Fitting a minibinder to an archaeal CBS domain-containing protein

The site on this target, a CBS domain-containing protein from Archaea, mixes two kinds of chemistry. Its helices expose valine, leucine and methionine side chains, which are best shielded from water, next to acids and lysines, which are costly to bury without a partner. A binder has to accommodate both. Ours is a helical protein of 79 residues.

Target sequence: MKVKDLMTRNVVSIKPDESLGDVVVKFMENKISGAPVLDDEKVVGIISKADILNMNYLKKVSERVVSDVMSRHVVTVDPESSIERAARLMVNRNINRLPVVEEKKLIGIVARGDLVKALAGEKNTY

Starting binder: MSEKKKEIEDDLLFKIKEALILLNIIKGSTSKKVVKKVAKYAKEEVKEFEKIMEEYGVNSPKIQKLLNALVERIKELEQ

Modelled complex:
């Protein structure tokens, strides 16, 4: 099974200059905990609920935008990669989601929970 | 079974605490329109938490206390 067979294709993405309040709404509305940050169709970061929660005590949410909070070191994966390789990458880098990039464009996203479900389901067929 | 139930309870406790913190962050620093949307979606999250609790039989005093606190915080945001 390959990443392209499991990935979410309708990716909720975020711009670097969006307000954090609007991001919280977007996360809750779409029932997601994180999303890629795109600038001119390129993945430039990843932002999560955890990133926003970590700033709670030291920063003013109303004065901050996505680029102030996002992780800039983004690990991506090719759609032809195996789901086993994607899972190893998530474990080795301690990350919960991978943007799927083909020819420098975001085409999907895969989450750790999706991989666990697929790998457990294949081993425990009903 | 009790190990699985314990894991589900711990996950729910984390998610409820996360929601409480997010509501506190939003309360004082964003527009009323954003606050109203967050309150709406937080109510939907409460319904989902209750569904999971019922499905797996998770109903300790600890989780009920936190869930009630979340419900009350949502009501405060709607005022």
């Amino acid at each position: 099974m390959k990443v392209k067979d499991l990935m979410t294709r309708n990716v909720v993405s975020i711009k670097p200059d969006e307000s954090l309040g609007d991001v919280v709404v977007k996360f809750m509305e779409n029932k997601i905990s994180g999303a890629p940050v795109l600038d001119d169709e390129k993945v430039v970061g990843i932002i999560s609920k955890a990133d926003i929660l970590n700033m709670n005590y030291l920063k003013k949410v109303s004065e901050r935008v996505v680029s102030d909070v996002m992780s800039r070191h983004v690990v991506t994966v090719d759609p032809e990669s195996s789901i086993e390789r994607a899972a190893r990458l998530m474990v080795n880098r301690n990350i919960n989601r991978l943007p799927v990039v083909e020819e420098k464009k975001l085409i999907g996203i895969v989450a750790r929970g999706d991989l666990v479900k697929a790998l457990a389901g294949e081993k425990n067929t009903y | 079974m009790s190990e699985k139930k314990k894991e589900i309870e711990d996950d729910l406790l984390f998610k409820i605490k996360e929601a409480l913190i997010l509501l506190n962050i939003i309360k004082g620093s964003t527009s009323k329109k954003v606050v109203k949307k967050v309150a709406k979606y937080a109510k939907e999250e409460v319904k989902e938490f209750e569904k999971i609790m019922e499905e797996y039989g998770v109903n300790s005093p600890k989780i009920q206390k936190l869930l009630n606190a979340l419900v009350e915080r949502i009501k405060e945001l709607e005022q």

The structures and binding outcomes here are all computed, and no affinity measurement backs them. Each mutant is built on, and compared with, the best design so far, called the template. Edits always refer to binder residues.

1. E18P+Y41R+E45D. On the binder's first helix, E18 rests against target K49 and L53. On the second, Y41 covers target M28 and E29 and hydrogen-bonds to the latter, while E45 grazes target M28 and K49. The mutant is predicted to bind much worse, and the starting design remains the template. No reliable pose emerges. Proline may disrupt the first helix, and arginine may cover methionine less well than a ring does.

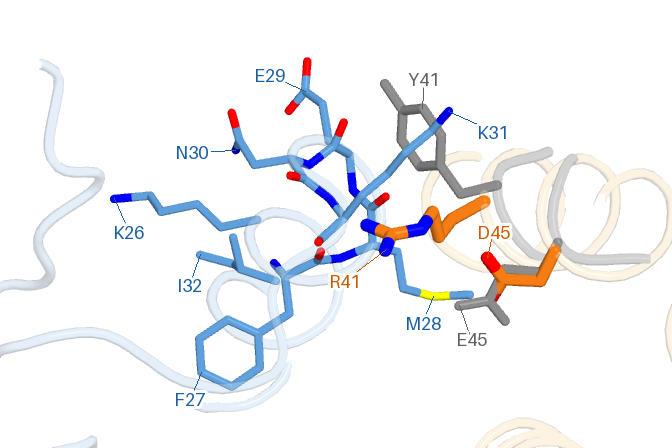
Y41R and E45D laid onto the template's pose near target M28, E29 and K31, with old side chains gray, new ones orange and target residues blue. Dashes in these pictures mark polar contacts in a single prediction; the text counts only contacts that most of the models share.

2. I25F+V38Y+E45P. Binder I25 lies against target L53, N56 and V61, binder V38 meets target M28, and binder E45 is at the interface's edge. These edits are predicted to be harmful and are dropped. The model cannot place the mutant with confidence. Two bulky rings could crowd the interface, and a mid-helix proline removes a backbone hydrogen bond.

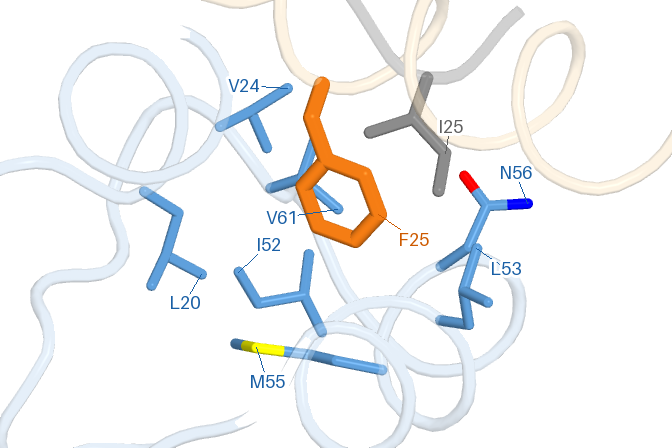
I25F among target L20, V24, I52, L53, N56 and V61.

3. S2T+G28Q+E54K. None of the three original residues keeps a steady contact with the target. By the model, this mutant is more likely to bind, and it becomes the template. Binder Q28 just brushes target K59, while the other two still make no lasting contact, which explains little. Replacing a flexible glycine may steady the end of the first helix.

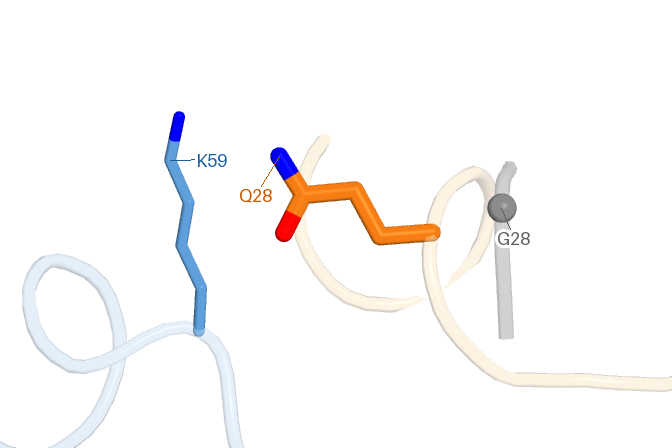
G28Q beside target K59.

4. E18V+T30V+E45R. Binder E18 lies on target L53 and K49 and now forms a salt bridge with that lysine. Loop residue T30 has no steady partner, and E45 skims target M28 and K49. The combination is predicted to be strongly deleterious and is discarded. There is no dependable pose to inspect, but removing two acids near target K49 and adding an arginine could make that region repulsive.

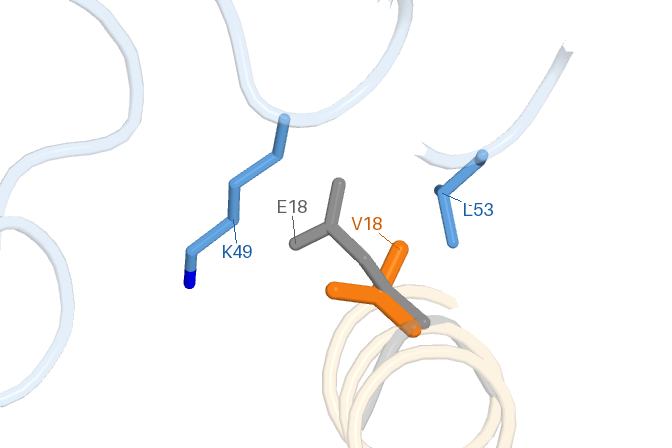
E18V laid onto the template's pose, with target K49 and L53.

5. I25F+I26T+Y41F. Binder I25 touches target I52, L53, N56 and V61, and binder I26 touches target V24. Binder Y41 sits on target M28 and E29, with a hydrogen bond to E29. Predicted binding is worse, so the template stands. Binder F25 reaches target L20 and keeps I52 and V61, but loses L53 and N56. Binder T26 and F41 retain their packing partners, though the hydrogen bond is gone. The ring at 25 may fit poorly, or threonine may be too polar beside target V24.

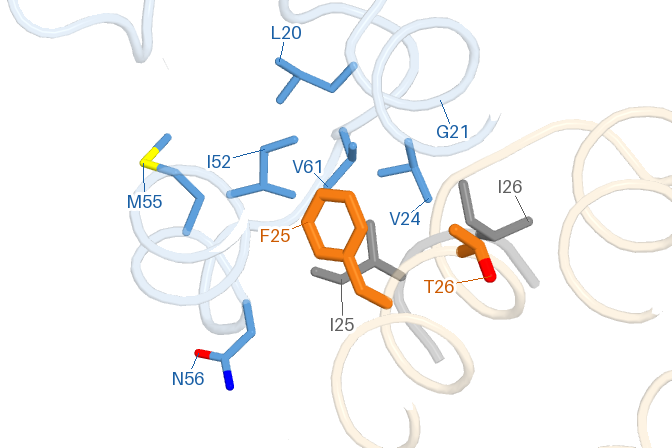
I25F and I26T with target L20, V24, I52, N56 and V61.

6. K15S+Q28S+K62E. Of these binder residues, only Q28 reaches the target, lightly, at K59. The edits are predicted to be neutral and are not kept. Binder S28 grazes target V61 and S62 instead, and the other two positions still lack partners. One faint contact seems as good as another here.

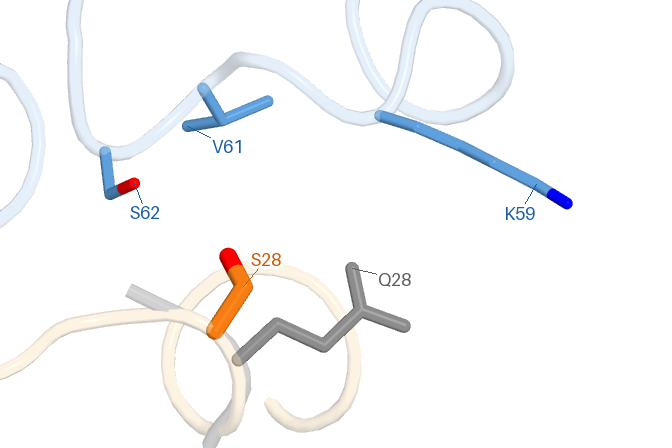
Q28S near target K59, V61 and S62.

7. E18Q+S31D+E48D. Binder E18 packs against target L53 and pairs with K49, whereas binder S31 and E48 have no steady contact in this template. This mutant is predicted to bind better and takes over as the template. Binder Q18 keeps L53 but gives up the salt bridge. Binder D48 forms one with target K31, and binder T30 gains a hydrogen bond to target S62. Those gains may outweigh both the lost pair and the placement of binder D31 near the like charge of target D22.

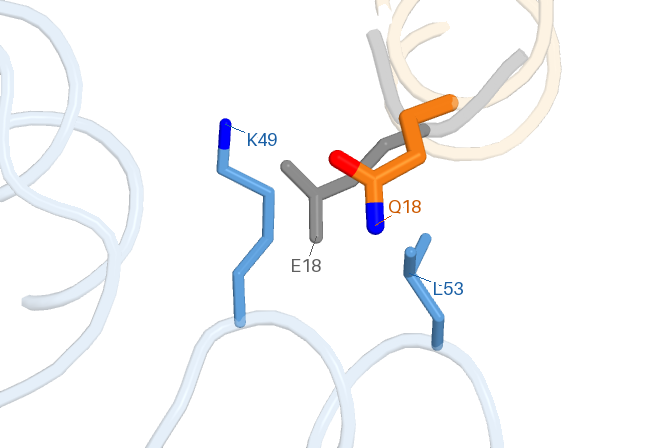
E18Q with target K49 and L53.

8. K4E+S29D+V34K. Binder K4 has no target partner, loop residue S29 lightly touches target V61 and S62, and V34, on the second helix, rests on target G21. The model makes this mutant less likely to bind, and it is set aside. Binder K34 contacts target G21 and V25 and forms a salt bridge with D22. Binder D29 presses against target S62, however, and the hydrogen bond from binder T30 to that serine disappears. A disturbed loop may cost more than the new ion pair provides.

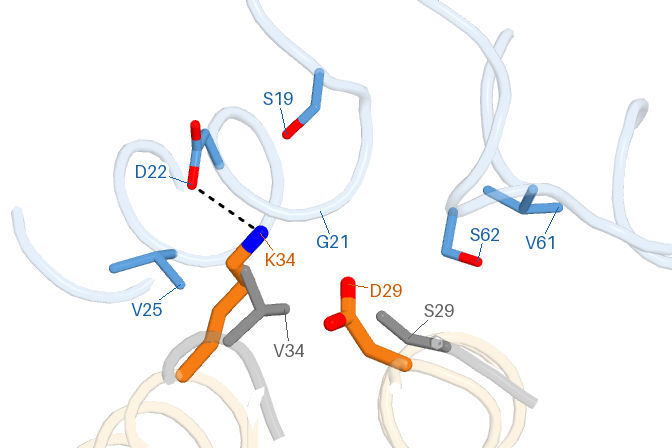
V34K and S29D with target G21, D22, V25, V61 and S62.

9. Q18E+L22A+E45A. Binder Q18 and L22 both lie on target L53, with L22 also covering V24, while binder E45 barely reaches target M28. The set is predicted to be very harmful and is rejected. Binder E18 now only skims target S33 and K49, binder A22 meets M28 instead of its former partners, and binder A45 has no steady contact. Since glutamate served at 18 in earlier templates, the lost leucine bulk is a likelier cause, though the edits are not separated.

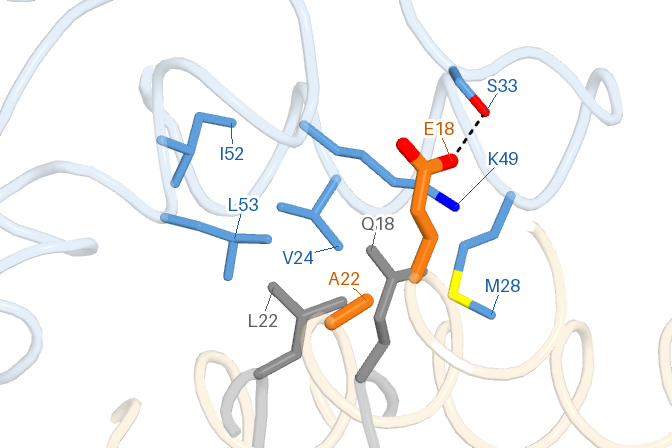
L22A and Q18E near target V24, M28, S33, K49 and L53.

10. L22A+I25L+E45K. Binder L22 covers target V24 and L53, binder I25 covers L53 and V61, and binder E45 grazes M28. Again the prediction is for much worse binding, and the template is unchanged. No trustworthy pose results. Shrinking one hydrophobic side chain and reshaping its neighbor probably spoils their joint fit around target L53, and the added positive charge may contribute.

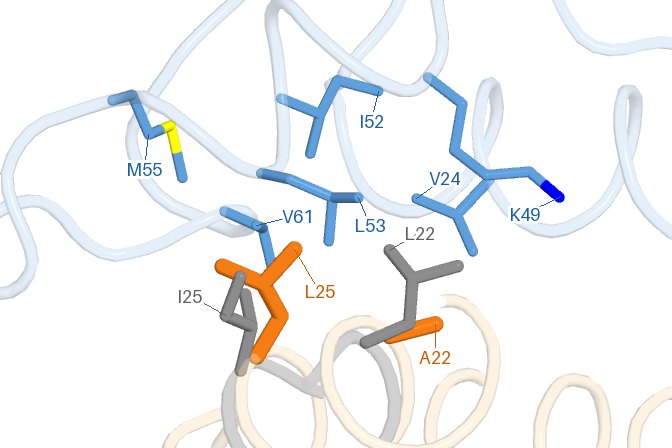
I25L and L22A laid onto the template's pose near target V24, I52, L53 and V61.

11. I21G+V34K+V38A. Binder I21 contacts target L53, binder V34 contacts G21, and binder V38 contacts M28. Together the edits are predicted to be beneficial, giving a new template. Binder K34 lies along target G21 and D22, forms a salt bridge with D22 and hydrogen-bonds to S19. Binder G21 and A38 hardly touch the target, yet binder L22 and L23 gain target M28, and binder Q18 gains K49. The binder's T30 hydrogen bond and the like-charge contact at D31 both vanish. Smaller side chains may let the helices settle differently. V34K also appears in mutant 8, so its companions evidently matter.

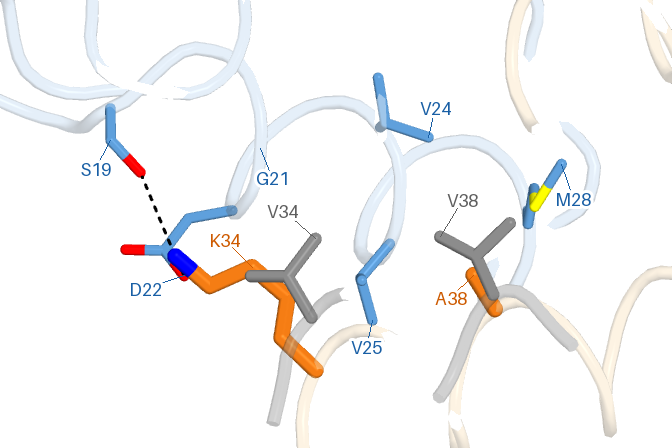
V34K and V38A with target S19, G21, D22, V25 and M28.

12. K37M+Y41F+I52T. Binder K37 leans on target V25, binder Y41 spans V25, M28 and E29, and binder I52 has no steady contact. The edits are predicted to be harmless but bring no gain, so the template stays. Binder M37 and F41 keep the same partners. This suggests that the lysine's carbon chain and the tyrosine's ring do the work, with little need for their polar tips.

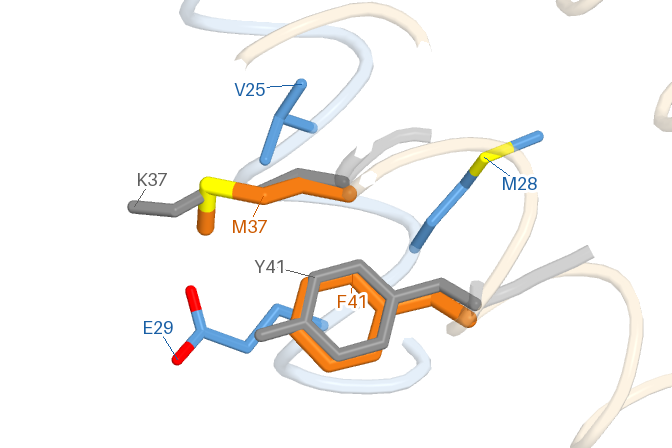
Y41F and K37M against target V25, M28 and E29.

13. L23F+Y41L+E45Q. Binder L23 touches target M28, binder Y41 covers V25, M28 and E29, and binder E45 skims M28 and K49. This mutant is predicted to bind worse and is not carried forward. Binder F23 loses steady contact, L41 no longer reaches target V25, and Q45 grazes only target M28. Elsewhere, binder L22 loses M28 and binder I25 loses L53. A few contacts form around target V25 and E29, but apparently do not repay the loosened center.

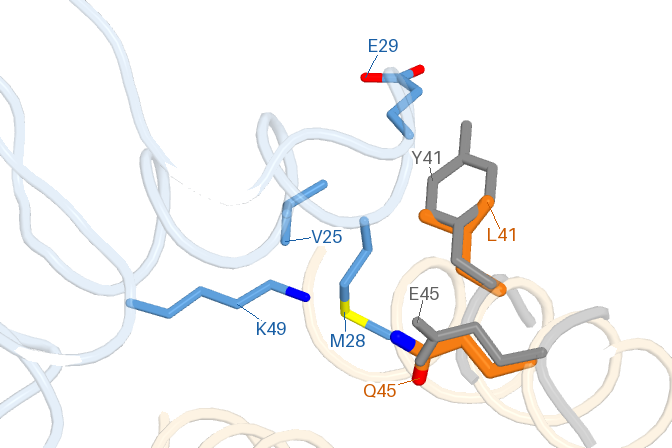
Y41L and E45Q with target V25, M28, E29 and K49.

14. Q28S+Y41F+A69Q. Binder Q28 now hydrogen-bonds to the backbone of target V61 and S62. Binder Y41 lies over target V25, M28 and E29, and A69, on the third helix, has no target partner. Predicted binding is essentially unchanged, and the template is retained. Binder F41 preserves the packing, S28 only brushes target K60 and S62, and binder E45 gains a salt bridge with target K49. The glutamine's hydrogen bonds are either dispensable or offset by that pair.

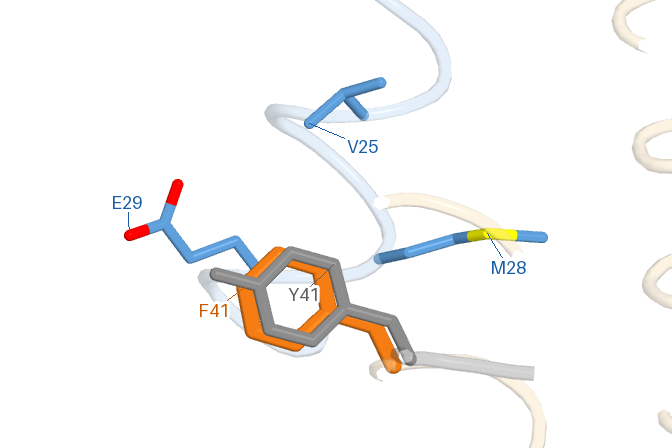
Y41F over target V25, M28 and E29.

15. Q18A+L22W+I25V. Along the first helix, Q18 touches target K49 and L53, L22 sits among target V24, M28, K49 and L53, and I25 meets target I52, L53, V61 and S62. By the model, the mutant is far less likely to bind, and it is dropped. Its pose is too uncertain to read. Tryptophan may overfill the leucine's space, while alanine and valine may leave gaps on either side.

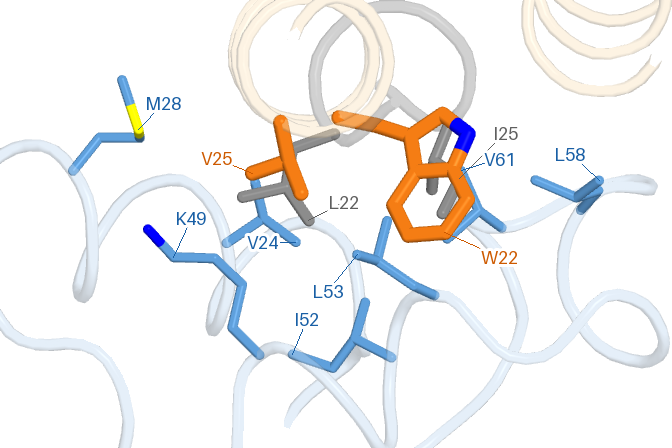
L22W and I25V laid onto the template's pose near target V24, M28, K49, L53 and V61.

16. S29D+K34A+Y41E. The backbone of binder S29 hydrogen-bonds to target S62, binder K34 engages target S19, G21 and D22, and binder Y41 covers target V25, M28 and E29. These edits are predicted to be strongly deleterious and are not kept. The binder adopts a different pose, with D29 and A34 making no steady contact and E41 lying against target Y57 and L58, hydrogen-bonded to the L58 backbone. Losing the lysine while putting an acid beside target E29 probably undermines the original arrangement.

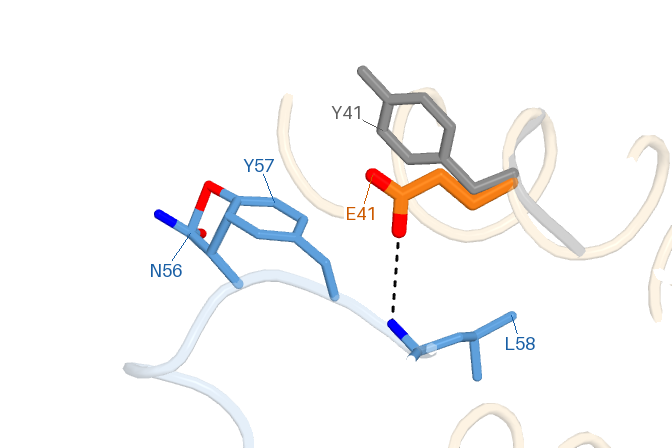
Y41E near target N56, Y57 and L58, with the old binder laid onto the new pose.

The best design is mutant 11, which carries S2T+G28Q+E54K, E18Q+S31D+E48D and I21G+V34K+V38A. It is predicted to bind much better than the start, and its modelled interface is confident.

Final binder: MTEKKKEIEDDLLFKIKQALGLLNIIKQSTDKKKVKKAAKYAKEEVKDFEKIMKEYGVNSPKIQKLLNALVERIKELEQ

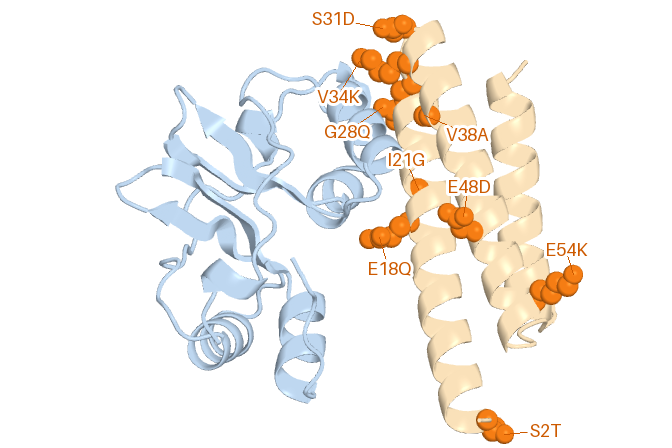
The final complex, with the target pale blue, the binder pale orange and side chains that differ from the start as orange spheres.

What does this target want? Edits always come in threes, so each preference is an inference. The predictions favor a hydrophobic center, with binder L22 and I25 fitted around target L53 and reaching V24, M28, I52 and V61, and binder L23 and I26 alongside. They favor an aromatic ring at binder 41, tyrosine or phenylalanine, over target V25, M28 and E29, with lysine or methionine at 37. Small residues at binder 21 and 38 suit this arrangement.

At the rim, the favored design has binder Q18 against target K49 and L53, binder K34 paired with target D22, and binder D48 paired with target K31. Binder 28 accepts glutamine or serine, next to a loop that hydrogen-bonds to target S62.

The predictions argue against resizing or reshaping binder 22 and 25, a nonaromatic residue at 41, aspartate at 29 and proline in the contacting helices. Every mutant that replaces binder E45 also fares worse in the model, though always alongside other suspect edits, so keeping that acid near target K49 is the cautious choice.